Designing a minibinder against a Bacillota SAM-dependent methyltransferase

A tyrosine on a loop is the landmark of this site on a SAM-dependent methyltransferase from Bacillota. The site also takes in aliphatic helical residues and several charged side chains.

The target sequence: MQLSARMERLASKVPYGSRLADVGTDHGYIPIALVLGGRISFAVAMDVNPGPLKRAEEHIRGQKLSAYIETRLSDGLTALRAGEADTVLIAGMGGALTVRILKGGAHCLCDVKELILQPQSEIHLVRKWLCENGYRITEEDMVQDAGKFYPIMKAVHGEQQTPGEVELYYGSTDRQKSPAVFEAYIRNELRKNENIRRRLKEHGQENSVRMGELEKEKRRLEEALYGISRQKRGETEYEMQ

The starting binder, 77 residues long: MSKRPLTPEEEAAEDARVAALWRSQFEQVAVIMKRHAERVAAGTGTEEQLEAELKELLERGRANGERIRAMEPEELR

Modelled complex:
Amino acid sequence: MQLSARMERLASKVPYGSRLADVGTDHGYIPIALVLGGRISFAVAMDVNPGPLKRAEEHIRGQKLSAYIETRLSDGLTALRAGEADTVLIAGMGGALTVRILKGGAHCLCDVKELILQPQSEIHLVRKWLCENGYRITEEDMVQDAGKFYPIMKAVHGEQQTPGEVELYYGSTDRQKSPAVFEAYIRNELRKNENIRRRLKEHGQENSVRMGELEKEKRRLEEALYGISRQKRGETEYEMQ
Amino acid sequence: MSKRPLTPEEEAAEDARVAALWRSQFEQVAVIMKRHAERVAAGTGTEEQLEAELKELLERGRANGERIRAMEPEELR
Repeated sequence: MQLSARMERLASKVPYGSRLADVGTDHGYIPIALVLGGRISFAVAMDVNPGPLKRAEEHIRGQKLSAYIETRLSDGLTALRAGEADTVLIAGMGGALTVRILKGGAHCLCDVKELILQPQSEIHLVRKWLCENGYRITEEDMVQDAGKFYPIMKAVHGEQQTPGEVELYYGSTDRQKSPAVFEAYIRNELRKNENIRRRLKEHGQENSVRMGELEKEKRRLEEALYGISRQKRGETEYEMQ
Repeated sequence: MSKRPLTPEEEAAEDARVAALWRSQFEQVAVIMKRHAERVAAGTGTEEQLEAELKELLERGRANGERIRAMEPEELR
């Protein structure tokens, strides 16, 4: 069994000895790899849809791992019991859905030591919710897989002041584990933004709501890129002195 | 409880050690699966033997993980 670069990076975030809940499991690949790799001995692979969950069950059984990994039909965290998991993985979903799942997990999240999150859209909603609801983001990461960029974050219980808008959208550069990949992502988003804005101008839509949103996005991306550049120059100049 | 944070060098060394353990475990799984496939092809393989070998390996992996956690600075345990 081989994991994609995205799945491999997500698996690497799970602490040794975790009791894992994998929400929206993708055929059970991550829990299977973690158990086979000796990193954990217990996981609950969860999905809201019976079909994907059945396929995960078949993969688990085929690898002889049914004693270690349980499949469970669940709408987000609703079927996870208190104390059952100390690590929760939510990956491959939009940010709004990720927040909804976290909101629905009050009964079990107090016992969870670590969240591993890979939202694929509206990521600022996830960071905002975490900071406003008693979580602290301890790690940012970024993986490029098949031409797409995937932000990953780790969070624990704790207090954190809600950061400014740029950090909400793109994450802390200080906690970023893959700064070169992150810079590539920001530059790619700027190119995409510029192309769309140019197309809108060519079609007479300069004053549209969409253009306004794209201009706000552009400013956030430029500020993020400037921050990356300052950090690199500051470190270099300080060390050379 | 008050442990110093790891230096960047110490953190990188620990990450490399954990990654190597991860790879070594998967290499051993691959050896077990290959031997099982060879035994099946020879008419001597049993599922019970495969399950026993995997269980032993997974228990060693858990024990190694416990050693790693015991050797970490307090803030990482």

All structures here are modeled, so every effect on binding is a prediction rather than a measurement. Each variant is compared with the parent sequence, the best design so far, and its edits carry forward only if it replaces that parent.

1. The first variant combines F26->L in binder helix 1 with G65->Y in helix 2. The starting binder has no reliable placement on the target, so neither old residue has assignable contacts. The predicted verdict is that binding worsens. The variant cannot be placed either, which leaves the result unexplained.

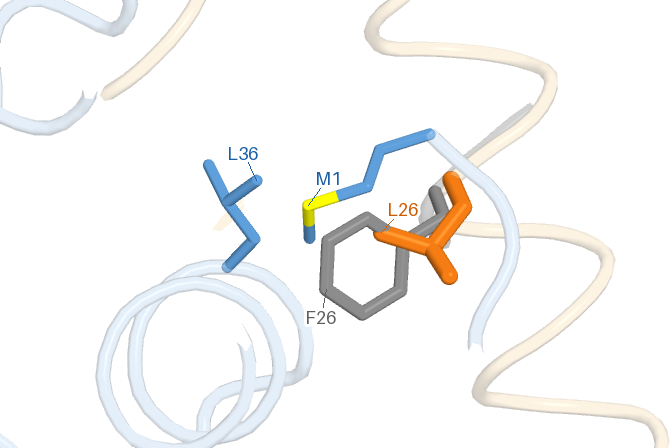
F26->L with target M1 and L36, the old binder laid onto the new pose, showing the old side chain in gray, the new in orange and target residues in blue. In every panel, a dashed line is a polar contact in that particular model; the text goes by what most predictions agree on, which may be fewer bonds.

2. Next comes G65->Y alone, again with no known contacts for the glycine. The edit is predicted to weaken binding. The pose stays uncertain and offers no structural reason.

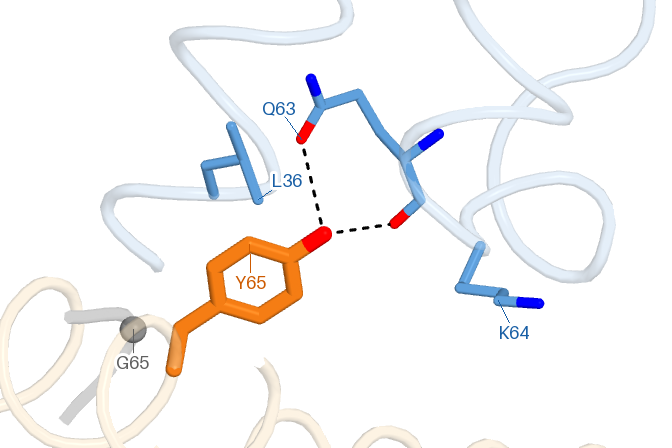
G65->Y with target L36, Q63 and K64, the old binder laid onto the new pose.

3. F26->L is now paired with L58->M in helix 2, still in the unplaced starting binder. The likely effect is stronger predicted binding, and this becomes the parent sequence. A defined pose appears, with binder L26 against target A33 and binder M58 among target V35, L36, L65 and Y68. Flexible methionine plausibly adapts well to that hydrophobic cluster, though neither edit is tested alone.

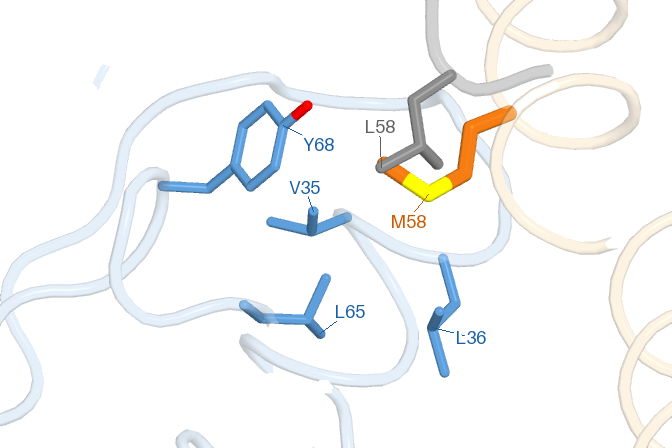
L58->M with target V35, L36, L65 and Y68.

4. M33->V in helix 1 and R77->P at the binder's end replace residues that only graze target Q63 and K113, respectively. Predicted binding comes out worse. The pose becomes uncertain, which such slight contacts hardly explain, although valine's low helix propensity may contribute.

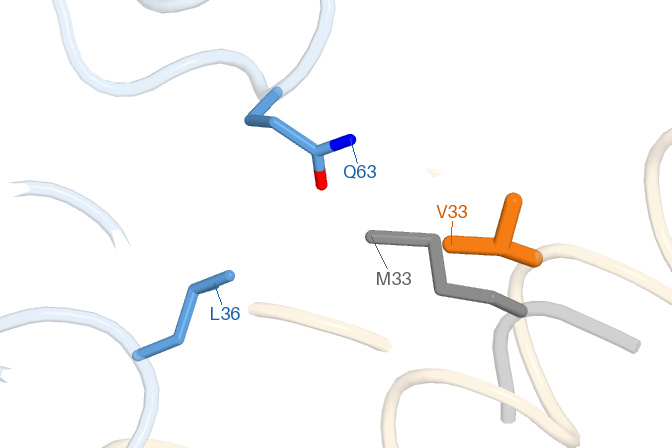
M33->V with target L36 and Q63.

5. W22->Y comes with M58->F. Binder W22, in helix 1, rests on target A33, L34, G37 and R39, while binder M58 occupies the hydrophobic cluster. Together the edits greatly weaken predicted binding, and no reliable pose remains. A rigid ring may fit the cluster poorly, or the tyrosine hydroxyl may be costly to bury.

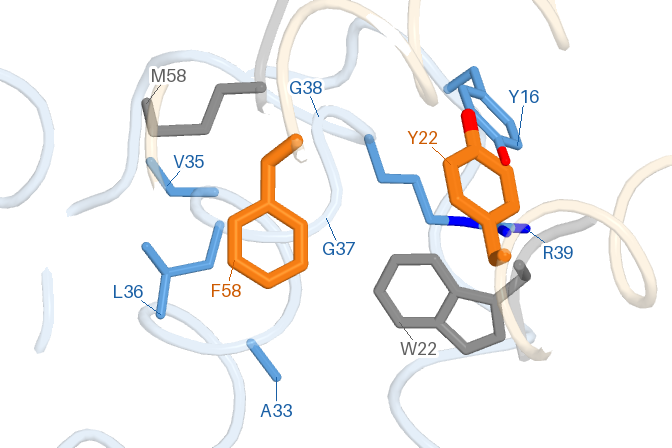
M58->F and W22->Y laid onto the parent's pose, with target Y16, A33, V35, L36, G37, G38 and R39.

6. V18->M in helix 1 accompanies G65->Y, and both old residues just brush target Y16. The expected effect is stronger binding, so both edits join the parent sequence. Binder M18 only skims target R39, but binder Y65 lies against target Y16, G38 and R39 and hydrogen-bonds to the arginine. Binder E66 gains packing and a hydrogen bond with target Y16 as binder I68 leaves it, and binder E47 meets target K64. The tyrosine looks the likelier contributor, though it is not isolated here. Its contrast with variant 2 suggests that it needs an already seated binder.

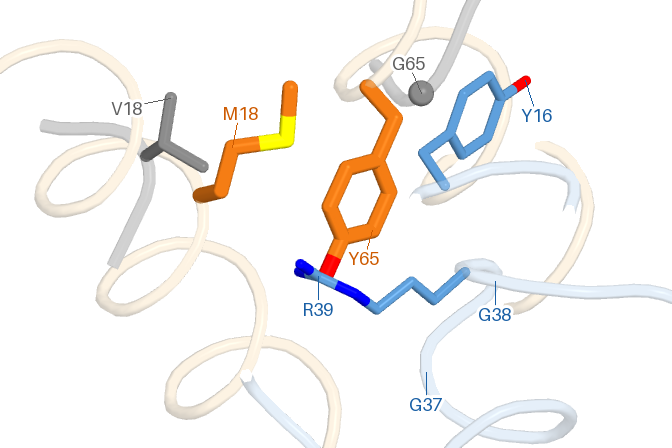
G65->Y and V18->M with target Y16, G37, G38 and R39.

7. Q25->F is paired with N64->E. Binder Q25, in helix 1, sits on target G37 and hydrogen-bonds to its backbone, whereas binder N64, in helix 2, has no consistent contact. The computed verdict is much worse binding, without a dependable pose. Phenylalanine may be too bulky and nonpolar for that stretch of backbone, but the added charge could also matter.

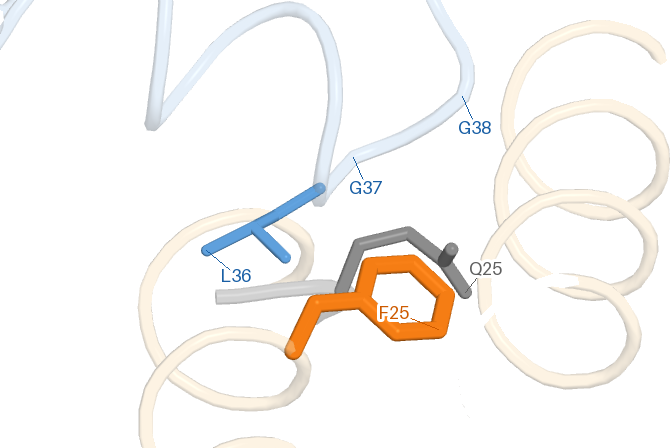
Q25->F with target L36, G37 and G38.

8. E47->L replaces a helix 2 glutamate that lies along target K64 and forms a salt bridge with it. The edit sharply weakens predicted binding, and the binder loses its defined placement. Leucine cannot pair with the lysine's charge, so the salt bridge probably helps anchor this end of the helix.

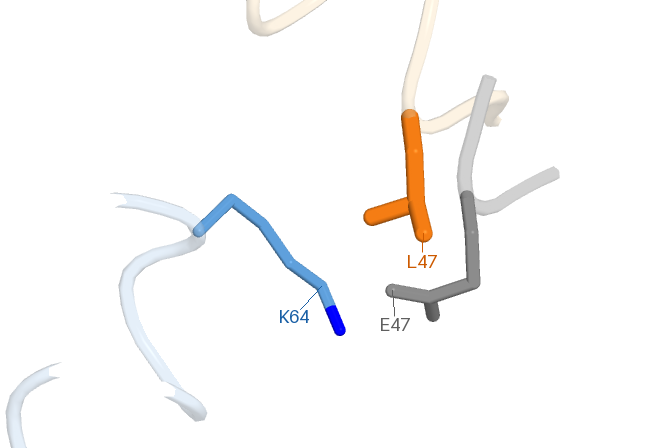
E47->L with target K64.

9. E47->D shortens that same glutamate, while L54->P replaces a helix 2 leucine resting on target L36. Binding is expected to get far weaker, and the pose is unresolved. Proline probably disrupts the helix, and aspartate may fall short of the lysine. Either could account for the loss.

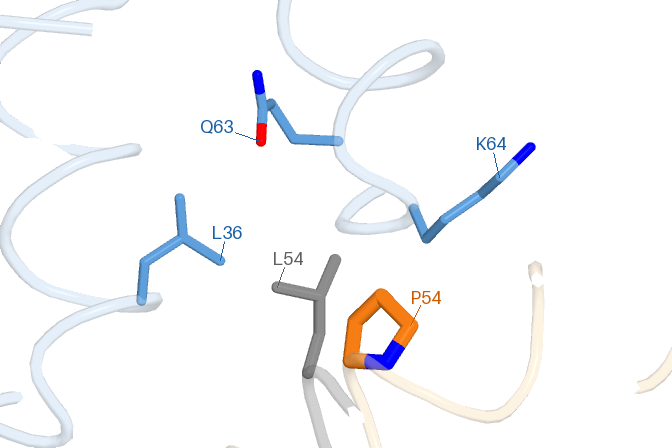
L54->P laid onto the parent's pose, with target L36, Q63 and K64.

10. R62->W changes a helix 2 residue that meets target Y16 through both packing and a backbone hydrogen bond. Modeled binding comes out much worse, with no trustworthy pose. A broad indole may not fit where the slender, flexible arginine does.

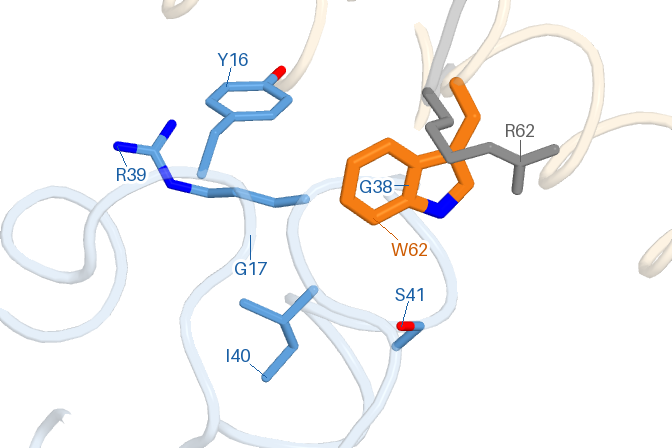
R62->W with target Y16, G17, G38, R39, I40 and S41.

11. Y65->N removes the binder ring that spans target Y16, G38 and R39. The edit has little effect on predicted binding, and the parent sequence keeps its tyrosine. Asparagine still touches target Y16 and hydrogen-bonds to the backbone of target G38, perhaps offsetting the lost arginine contact. Binder Q25 also loses its hydrogen bond.

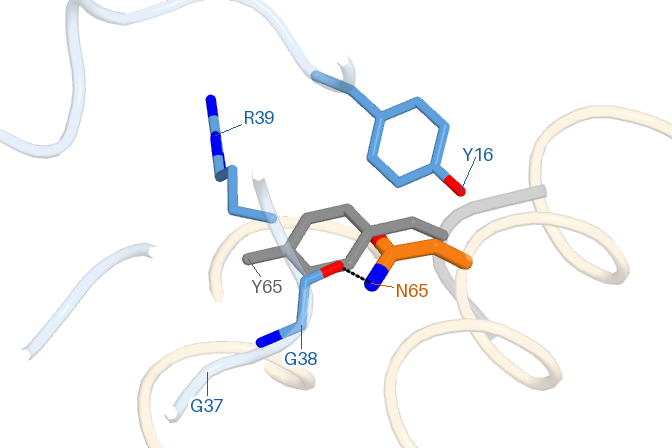
Y65->N with target Y16, G37, G38 and R39.

12. M58->W and E66->I alter the methionine in the hydrophobic cluster and the glutamate hydrogen-bonded to target Y16. The expected effect is far weaker binding, and the binder no longer settles in place. Tryptophan may overfill the cluster and isoleucine cannot make the side-chain hydrogen bond, but their shares cannot be separated.

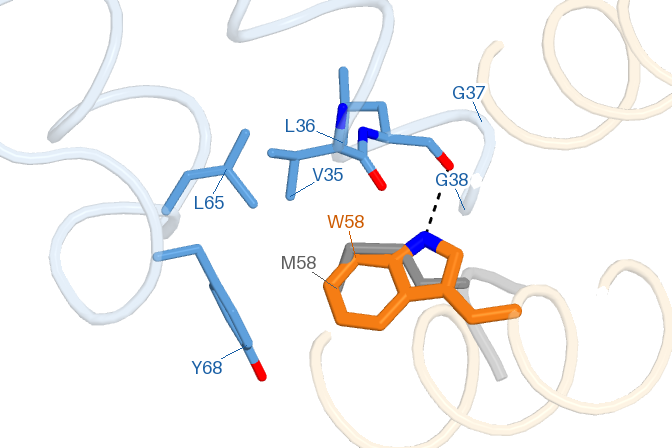
M58->W with target V35, L36, G37, G38, L65 and Y68.

13. Q25->L changes only the glutamine on target G37. The predicted verdict is much worse binding, with the pose again undefined. Taken with variant 7, this suggests that the target backbone here prefers a polar neighbor, even though variant 11 tolerates losing the hydrogen bond itself.

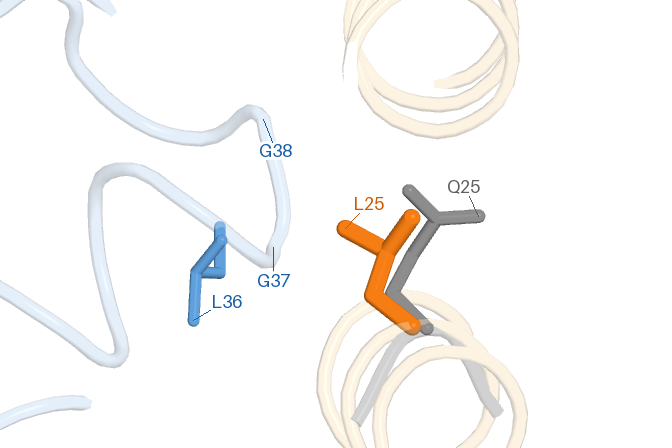
Q25->L laid onto the parent's pose, with target L36, G37 and G38.

14. A30->P replaces a helix 1 alanine with no persistent target contact. The edit improves predicted binding and enters the parent sequence. The proline only grazes target M1, while binder L54 shifts from target L36 to K64 and binder Q25 gives up its hydrogen bond. These contacts do not really explain the gain, though proline may bend the helix into a better fit.

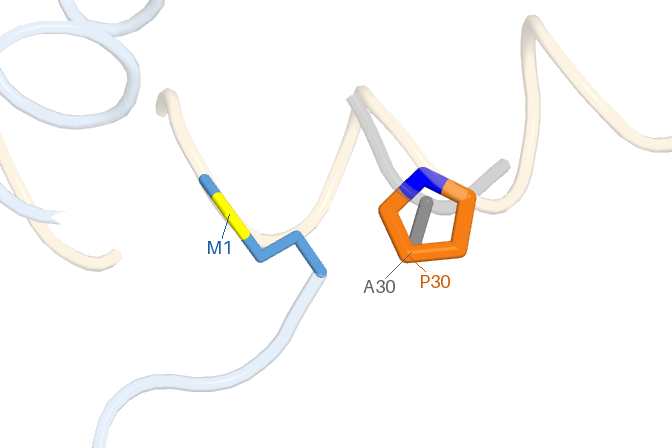
A30->P with target M1.

15. L54->V and Y65->S shrink the binder leucine on target K64 and the binder tyrosine on target Y16, G38 and R39. Binding is expected to get weaker. Valine only skims target L36, Q63 and L65, and serine keeps just target Y16. Binder M33 gains packing on target Q63, but binder W22 loses target R39 and binder E66 loses its hydrogen bond. Thinner packing at either edited position is a plausible cause.

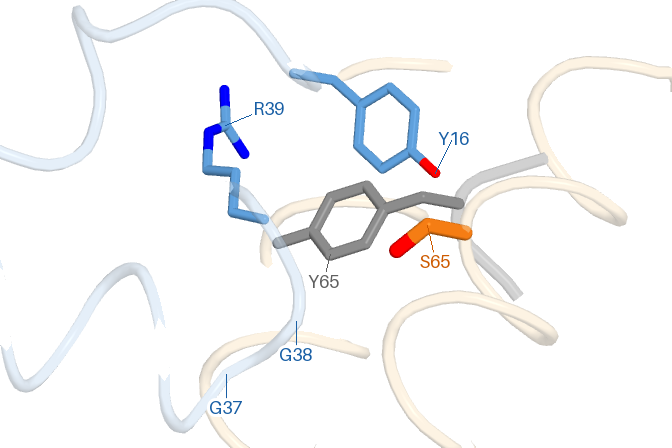
Y65->S with target Y16, G37, G38 and R39.

16. L50->Q replaces a helix 2 leucine in slight contact with target K64. Computed binding comes out far worse. Glutamine touches the lysine just as lightly, but binder L54 loses its packing there. The leucine may support its neighbors in a way that a polar side chain cannot.

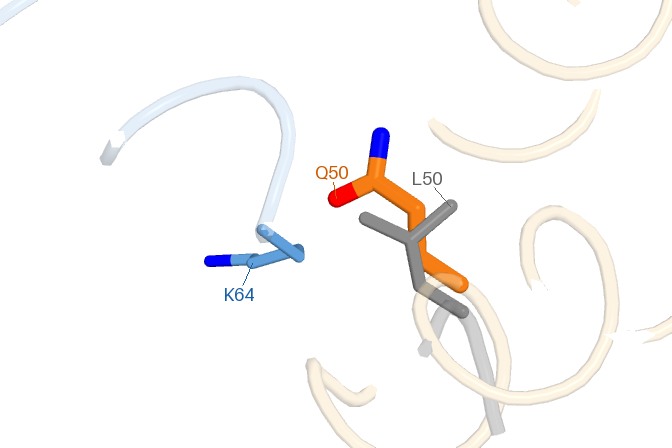
L50->Q with target K64.

17. W22->F replaces a tryptophan that now contacts target L3, E8, A11, A33, L34, G37 and R39, with a hydrogen bond to the A33 backbone. The edit improves predicted binding and is kept. Phenylalanine retains only target L3, A11, A33 and L34. The smaller, wholly nonpolar ring probably matches this aliphatic patch well enough to outweigh the lost contacts.

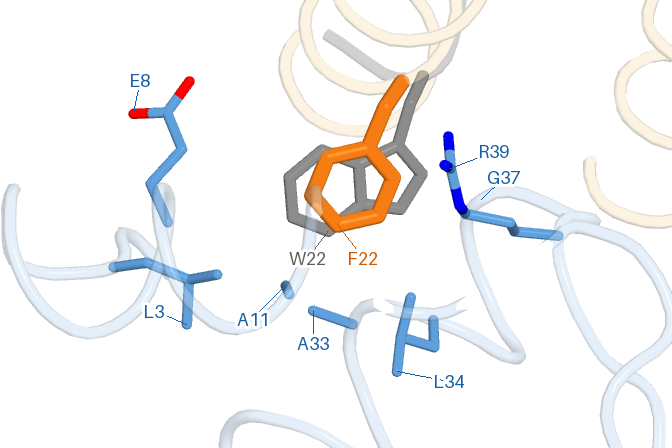
W22->F with target L3, E8, A11, A33, L34, G37 and R39.

Variant 17 is the best design overall, carrying V18->M, W22->F, F26->L, A30->P, L58->M and G65->Y. It has a confidently modeled interface and is predicted to bind far better than the start.

Its sequence: MSKRPLTPEEEAAEDARMAALFRSQLEQVPVIMKRHAERVAAGTGTEEQLEAELKELMERGRANYERIRAMEPEELR

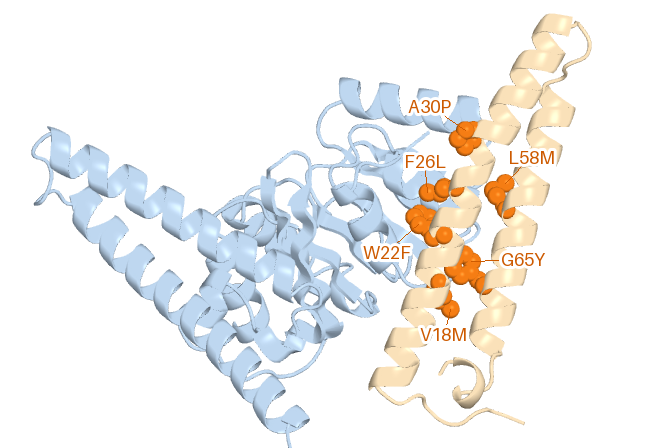
The final complex, with the target in pale blue, the binder in pale orange and side chains that differ from the start as orange spheres.

For this target, the predictions favor moderately sized hydrophobic side chains at the center of the interface. Binder F22 and L26 cover the patch around target L3 and A33, binder V29 and L54 meet target L36, and flexible binder M58 fits among target V35, L36, L65 and Y68.

Around that center, they favor polar groups backed by packing. Binder E47 pairs with target K64, supported by binder L50, E51 and L54, while binder R23 pairs with target E8 and polar binder Q25 lies over target G37. Binder R62, Y65, E66 and R69 surround target Y16, with asparagine doing about as well at binder position 65.

In the binder, the predictions argue against leucine at 25 or 47, glutamine at 50 and tryptophan at 62. Aromatic rings at 58 and valine or proline at 54 also look unfavorable, though they appear only in paired edits. Proline is best judged by position, since the models favor it at binder position 30.